Interface mutations in a nanobody designed against a DUF2188 domain-containing protein

The site on this DUF2188 domain-containing protein from Rhizobiaceae mixes acidic side chains with aromatic and aliphatic ones, spread over strand, loop and helix. A binder has to cover the nonpolar surface without leaving nearby charges and backbone groups short of partners. The binder here is a 123-residue nanobody, and both chains are numbered sequentially, not by an antibody scheme. All structures and effects on binding described below are computed, and none has been measured.

Target sequence: MQTQECLQLHFDVRSGRALLTYGDREYLLPEVYSTKEKAQTAAQHFAWEELGWKHRALDIRGASDVPVWLR

Starting nanobody: EVQLVESGGGLVQPGGSLRLSCAASGFSFEYYRMSWVRQAPGKGLEWVATITSDGGTTDYVDSVQGRFTISRDNAKKSLYLQMNSLRAEDTAVYYCARIAAYLISTGRTFAKRGQGTLVTVSS

Predicted complex (target, then binder):
């Protein structure tokens, strides 16, 4: 069964690197992002396409609807 | 569904040139860094080149630096590899690959690749 934890994005403004966490899993996103908003968009697409969010039966109709919490 | 379709491979003499193309569909191509990897007969996969999602930064394995150029067209959802000064050692099946993330606990790379296009460099 899937976890009930939320997607959390940790963005380091100095390095431009982004870490996406979901439960005990930590995903390093591959680019250096110039803004936290770009990193958030990348995290939403990753969750949508690889973490199963496109198949959820909720109001999530596209990657931009994926709830990713900036830290 | 994510699809990556490579094309442009063929038989070419040493010193020749080829341009490989990769048509992407089923995902938001413009948000992903992309790579070319290759597999020579009887060998494992070798990373060849990488380009960032906006095309602003490229990187190459030393053996192709100065001879190969990776590029992309986000409007056409296409990735390219211009290969010049080809050598016999460049003979391989070439794959385009989407790299989406790395799982830190295992080092697993979240990547998809196509079925490849064969490049043969021979006299």
């Amino acid at each position: 069964m899937q976890t009930q934890e939320c997607l959390q994005l940790h963005f380091d403004v100095r390095s431009g690197r982004a870490l996406l966490t979901y439960g005990d899993r930590e995903y390093l996103l591959p680019e250096v992002y110039s803004t936290k908003e770009k990193a958030q968009t990348a995290a939403q697409h990753f969750a949508w396409e690889e973490l199963g969010w496109k198949h959820r039966a909720l109001d999530i109709r596209g990657a931009s609807d994926v709830p990713v919490w900036l830290r | 569904e994510v699809q990556l379709v490579e094309s442009g491979g063929g038989l070419v003499q040493p010193g020749g040139s080829l341009r490989l193309s990769c048509a992407a569909s089923g995902f938001s191509f413009e948000y992903y860094r992309m790579s070319w990897v290759r597999q020579a007969p009887g060998k494992g996969l070798e990373w060849v080149a990488t380009i960032t999602s906006d095309g602003g930064t490229t990187d190459y394995v030393d053996s192709v630096q100065g001879r190969f150029t990776i590029s992309r067209d986000n409007a056409k959802k296409s990735l390219y590899l211009q290969m010049n000064s080809l050598r016999a050692e460049d003979t391989a099946v070439y794959y385009c690959a989407r790299i989406a993330a790395y799982l830190i606990s295992t080092g697993r790379t979240f990547a998809k690749r196509g079925q490849g296009t064969l490049v043969t460099v021979s006299s």

Each mutant is made from and compared with the baseline, the best design up to that point. Mutations are always in the nanobody.

F110A shortens a CDR3 residue whose ring rests on target Tyr27 and Phe46. The mutation is predicted to be deleterious. No reliable bound structure emerges, so loss of nonpolar contact with the two target rings is only a plausible explanation.

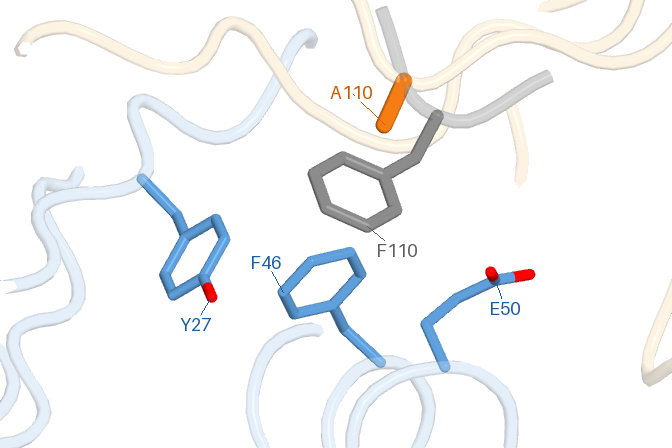
F110A beside target Tyr27, Phe46 and Glu50, with the old side chain in gray, the new one in orange and target residues in blue. Each close-up shows one of several predicted models, with close polar atoms joined by dashes; some don't hold up in repeat predictions, and the text doesn't count them.

F110V replaces the same ring, against target Tyr27 and Phe46, with a branched aliphatic group. Predicted affinity increases sharply, and this mutant becomes the baseline. Val110 keeps both contacts and adds target Glu50. Nearby, nanobody Ala101 gains contact with target Tyr27 and nanobody Tyr102 with target Leu28, while nanobody Ile104 loses its contact with Leu28. Valine probably fills the space better than alanine while letting the loop settle more easily than phenylalanine does.

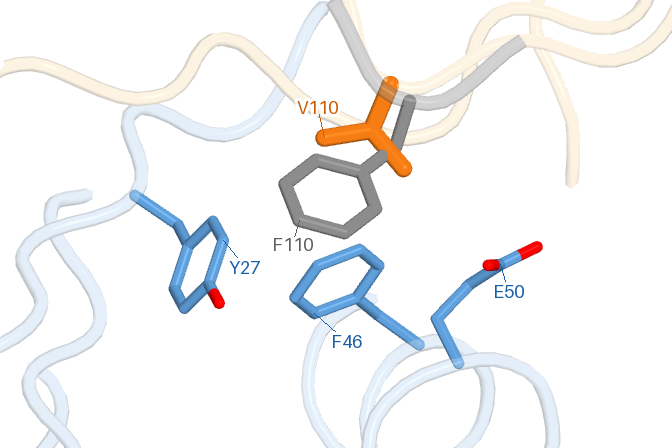
F110V with target Tyr27, Phe46 and Glu50.

T52I alters a CDR2 threonine that lies against target Glu31. The mutant ranks worse. Ile52 hardly reaches the glutamate, suggesting that a larger, wholly nonpolar side chain fits poorly beside this acid.

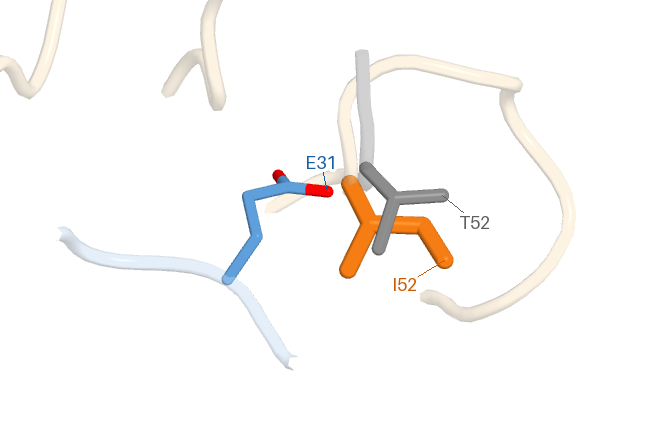
T52I with target Glu31.

Y31N, Y102F and L103V are combined. Tyr31 in CDR1 covers target Thr41 and His45. In CDR3, Tyr102 touches target Leu28 and Pro30 and pairs with the Leu28 backbone, while Leu103 touches target Arg25 and Tyr27. The result is a large predicted loss. Asn31 trades the tyrosine's packing for a hydrogen bond to His45, Val103 keeps only Tyr27, and Phe102 retains the old contacts. Reduced packing at positions 31 and 103 is a likely cause, although the effects cannot be separated.

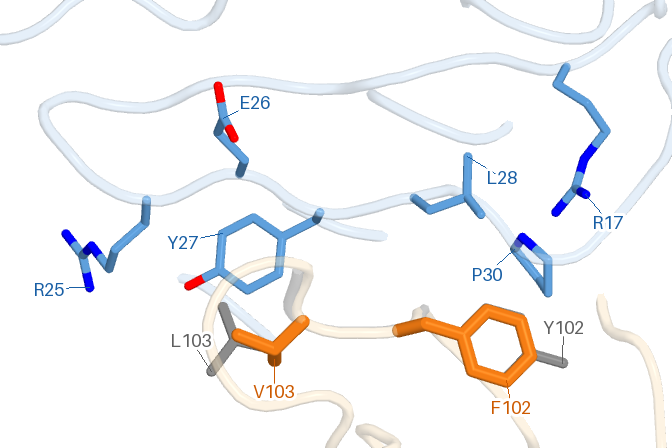
Y102F and L103V with target Arg25, Tyr27, Leu28 and Pro30.

T52H puts an imidazole in place of the threonine next to target Glu31. Predicted affinity decreases. Like isoleucine, histidine only grazes Glu31, so polarity alone seems insufficient and threonine's compact shape may matter.

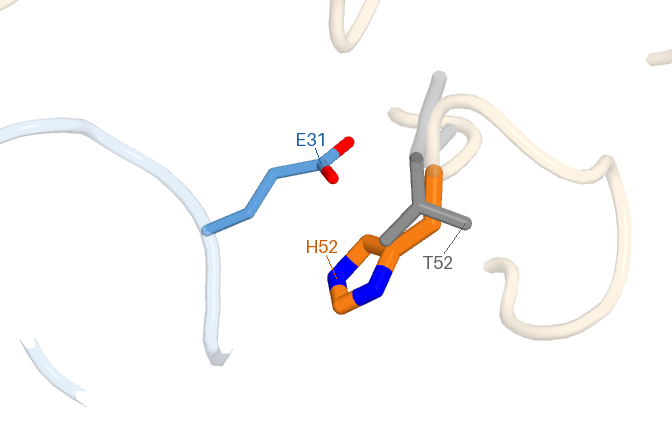
T52H with target Glu31.

A100I enlarges a CDR3 alanine that sits against target Phe46. It is predicted to be strongly deleterious. The complex cannot be modelled with confidence, but a bulky, branched side chain may simply lack room here.

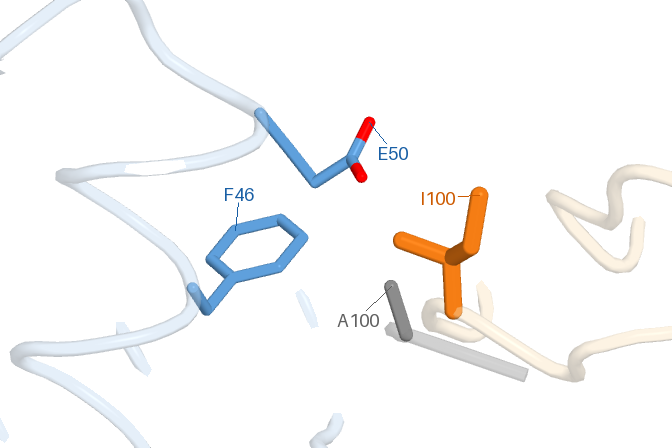
A100I with target Phe46 and Glu50.

F27K, A100H and Y102V change a CDR1 phenylalanine in marginal contact with target Glu49, the alanine on target Phe46, and the tyrosine on target Leu28 and Pro30. This mutant ranks far worse, and its binding geometry is uncertain. Crowding at position 100 would agree with A100I, though either other mutation could contribute.

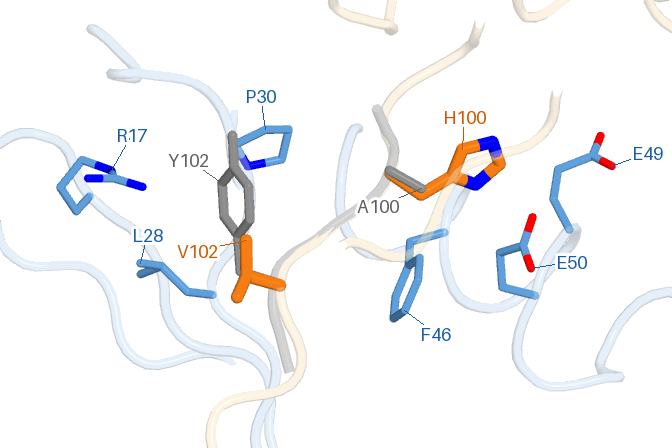
A100H and Y102V with target Leu28, Pro30, Phe46 and Glu50.

G26Y, S53E and A100H are introduced together. Gly26 in CDR1 brushes target Glu49, Ser53 in CDR2 hydrogen-bonds to target Glu31 through both backbone and side chain, and Ala100 touches target Phe46. Predicted affinity decreases steeply, with no dependable structure to inspect. Repulsion between the new glutamate and Glu31 is possible, as is crowding by the histidine, but neither is tested alone.

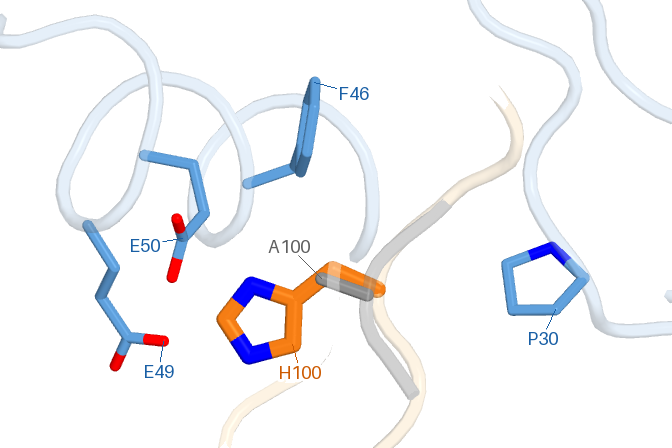
A100H with target Pro30, Phe46, Glu49 and Glu50.

S53N exchanges the hydroxyl that bonds to target Glu31 for an amide. The outcome is a predicted loss. Asn53 keeps the backbone hydrogen bond and lies against Glu31, but the side-chain bond disappears. Nanobody Arg33 gains a salt bridge and a backbone hydrogen bond to Glu31, which apparently do not make up for serine's short, well-placed donor.

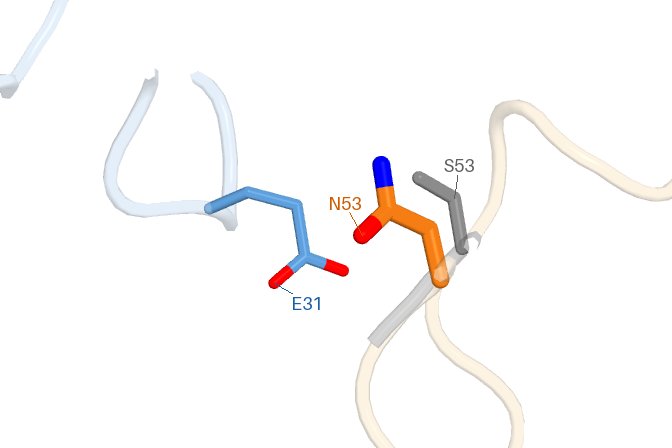
S53N with target Glu31.

R33L replaces a CDR1 arginine that lies across target Pro30 and Glu31 and hydrogen-bonds to the Pro30 backbone. The mutation is predicted to be beneficial and joins F110V in the baseline. Leu33 loses the hydrogen bond but still contacts both residues, and nanobody Ala100 now touches target Glu50. Leucine may cover the nonpolar proline ring without the cost of partly burying a charge.

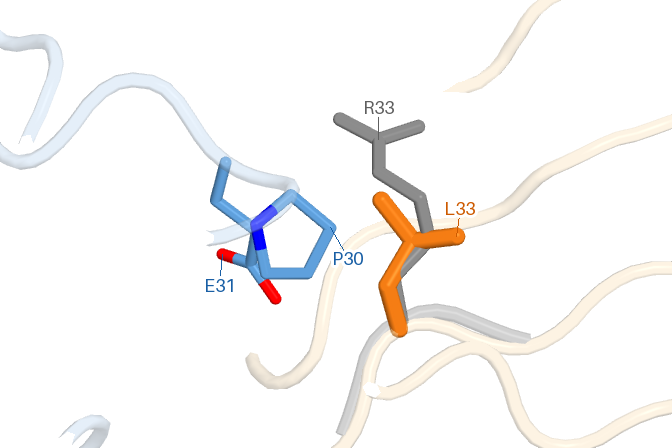
R33L with target Pro30 and Glu31.

I99F enlarges a CDR3 residue that only skims target Pro30. The mutant ranks worse. Phe99 makes equally little contact, although nanobody Leu103 picks up target Arg25, which it does not touch in the current baseline. These contacts do not explain the loss.

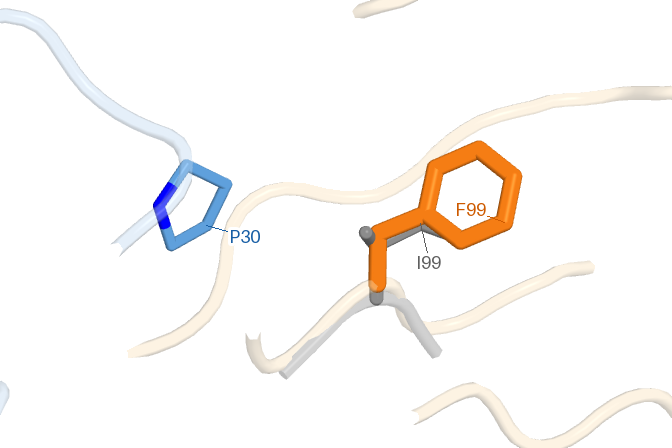
I99F with target Pro30.

A101S adds a hydroxyl to the CDR3 methyl group nestled against target Tyr27 and Phe46. Predicted affinity decreases. Ser101 touches the same rings but gains no hydrogen bond to the target, so it probably places an unsatisfied polar group in nonpolar surroundings.

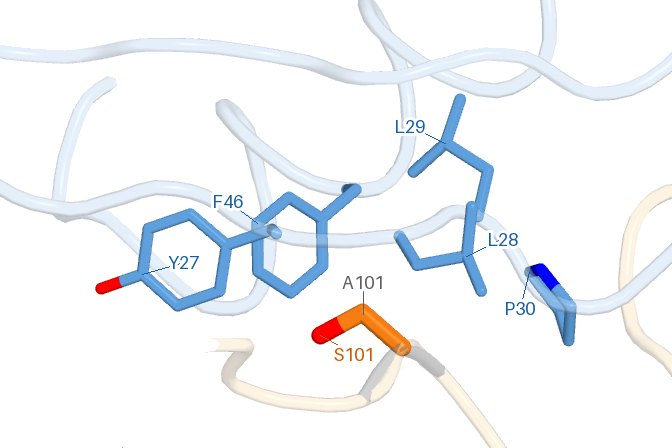
A101S with target Tyr27, Leu28, Leu29, Pro30 and Phe46.

I104G removes the side chain of a CDR3 residue that contacts target Leu19 and Glu26 and pairs with the Glu26 backbone. A large predicted loss follows. Gly104 keeps only the backbone hydrogen bond. The missing packing is the likely cause, perhaps compounded by a more flexible loop.

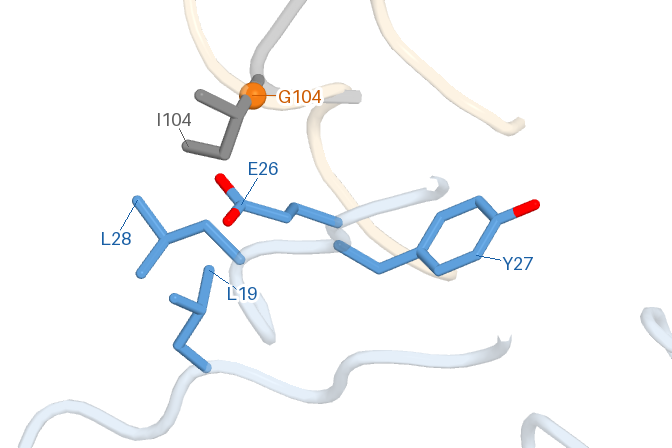
I104G with target Leu19, Glu26, Tyr27 and Leu28.

T52S, L103D and V110S affect the threonine on target Glu31, the leucine on target Tyr27, and the valine on target Tyr27, Phe46 and Glu50. The combination is predicted to be deleterious. Ser52 scarcely meets Glu31, Asp103 keeps Tyr27 and forms a salt bridge with target Arg25, and Ser110 exchanges its packing for a hydrogen bond to Glu50. Nanobody Ile104 shifts from target Leu19 to Leu28. The new polar bonds seem not to repay the lost packing, though no single mutation can be blamed.

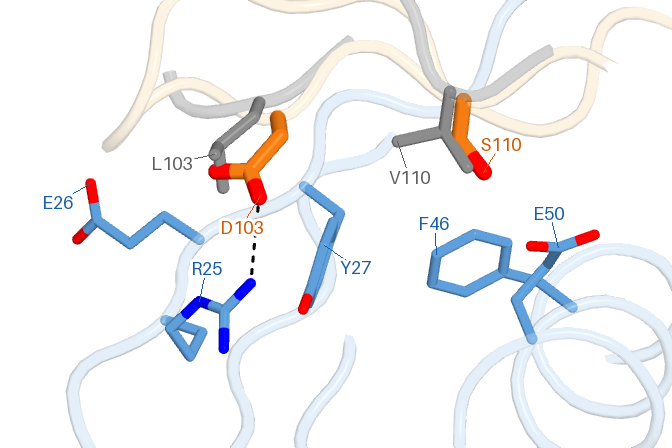
V110S and L103D with target Arg25, Tyr27, Phe46 and Glu50.

Y31N, Y102L and I104N replace residues that cover, respectively, target Thr41 and His45, Leu28 and Pro30, and Leu19 and Glu26. The mutant ranks far worse. Asn31 touches and hydrogen-bonds to His45 but loses Thr41, Leu102 loses Pro30, and nanobody Tyr32 no longer bonds to the His45 backbone. Asn104 keeps its contacts and adds a hydrogen bond to Glu26. Backbone pairing survives at both 102 and 104, which suggests that it needs the support of large nonpolar or aromatic side chains.

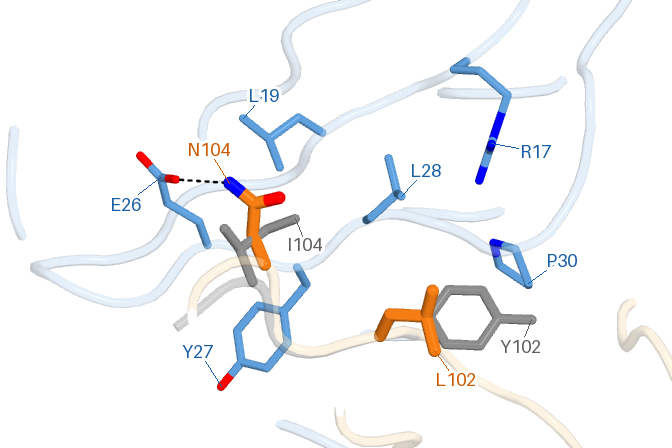
I104N and Y102L with target Leu19, Glu26, Leu28 and Pro30.

F27R, T52N and A101N alter the phenylalanine at the fringe of target Glu49, the threonine beside target Glu31, and the alanine against target Tyr27 and Phe46. Predicted affinity decreases greatly, and the nanobody cannot be placed reliably. The single mutants at 52 and 101 make both positions suspects, while the effect of Arg27 in the nanobody is unresolved.

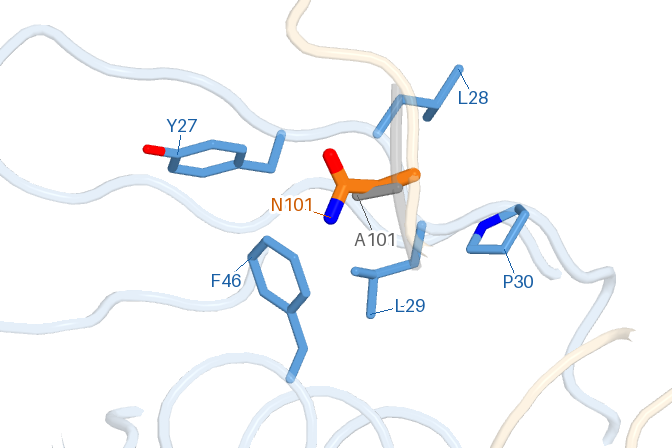
A101N with target Tyr27, Leu28, Leu29, Pro30 and Phe46.

A100S, L103D and S105N all lie in CDR3, where Ala100 touches target Phe46 and Glu50, Leu103 touches target Tyr27, and Ser105 has no persistent target contact. Together they give a predicted gain and are carried forward. Ser100 preserves its packing and hydrogen-bonds to Glu50, while Asn105 bonds to the backbone of target Asp24. Asp103 stays on Tyr27, here without a salt bridge, and nanobody Ile104 regains target Leu28. Adding hydrogen bonds while keeping the packing may explain the gain, but each mutation's share is unknown.

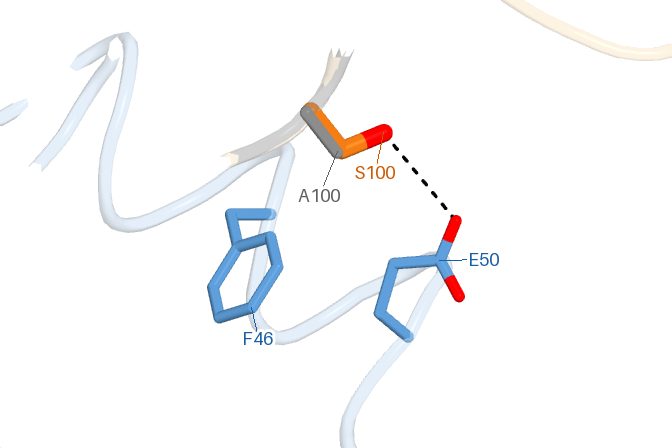
A100S with target Phe46 and Glu50.

The best design overall carries R33L, A100S, L103D, S105N and F110V. It ranks far better than the starting nanobody, and its interface is predicted with confidence.

Final nanobody: EVQLVESGGGLVQPGGSLRLSCAASGFSFEYYLMSWVRQAPGKGLEWVATITSDGGTTDYVDSVQGRFTISRDNAKKSLYLQMNSLRAEDTAVYYCARISAYDINTGRTVAKRGQGTLVTVSS

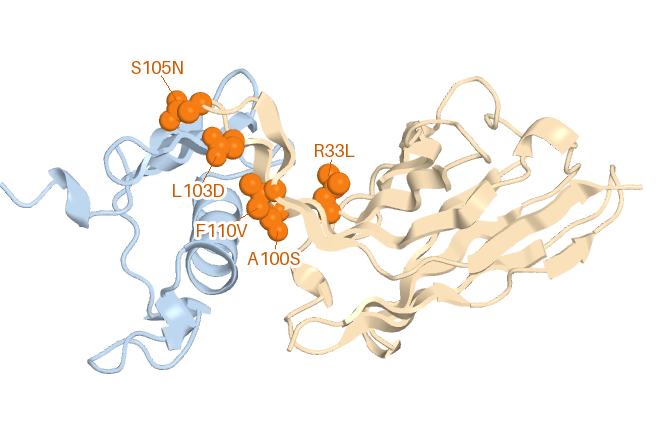
The final complex, with the target in pale blue, the nanobody in pale orange and side chains that differ from the start as orange spheres.

The predictions favor a binder whose CDR3 pairs with the target strand, through backbone hydrogen bonds from Tyr102 to target Leu28 and from Ile104 to target Glu26. Position 104 needs a substantial side chain, with isoleucine the best seen. Against target Tyr27 and Phe46, modest size is preferred: alanine or serine at 100, alanine at 101 and valine at 110. At target Pro30 and Glu31, the favored nanobody residues are a nonpolar Leu33 and the small hydroxyl-bearing Thr52 and Ser53.

On the helical side, nanobody Tyr31 and Tyr32 cover target His45, and nanobody Arg98 forms a salt bridge with target Glu50, although none of these is mutated alone. Polar residues at 103 and 105 are accommodated, at least alongside Ser100. The predictions disfavor bulk at 100, larger side chains at 52, 53 and 99, polarity at 101, and truncation to glycine at 104 or alanine at 110. New hydrogen bonds appear most useful where the existing packing stays intact.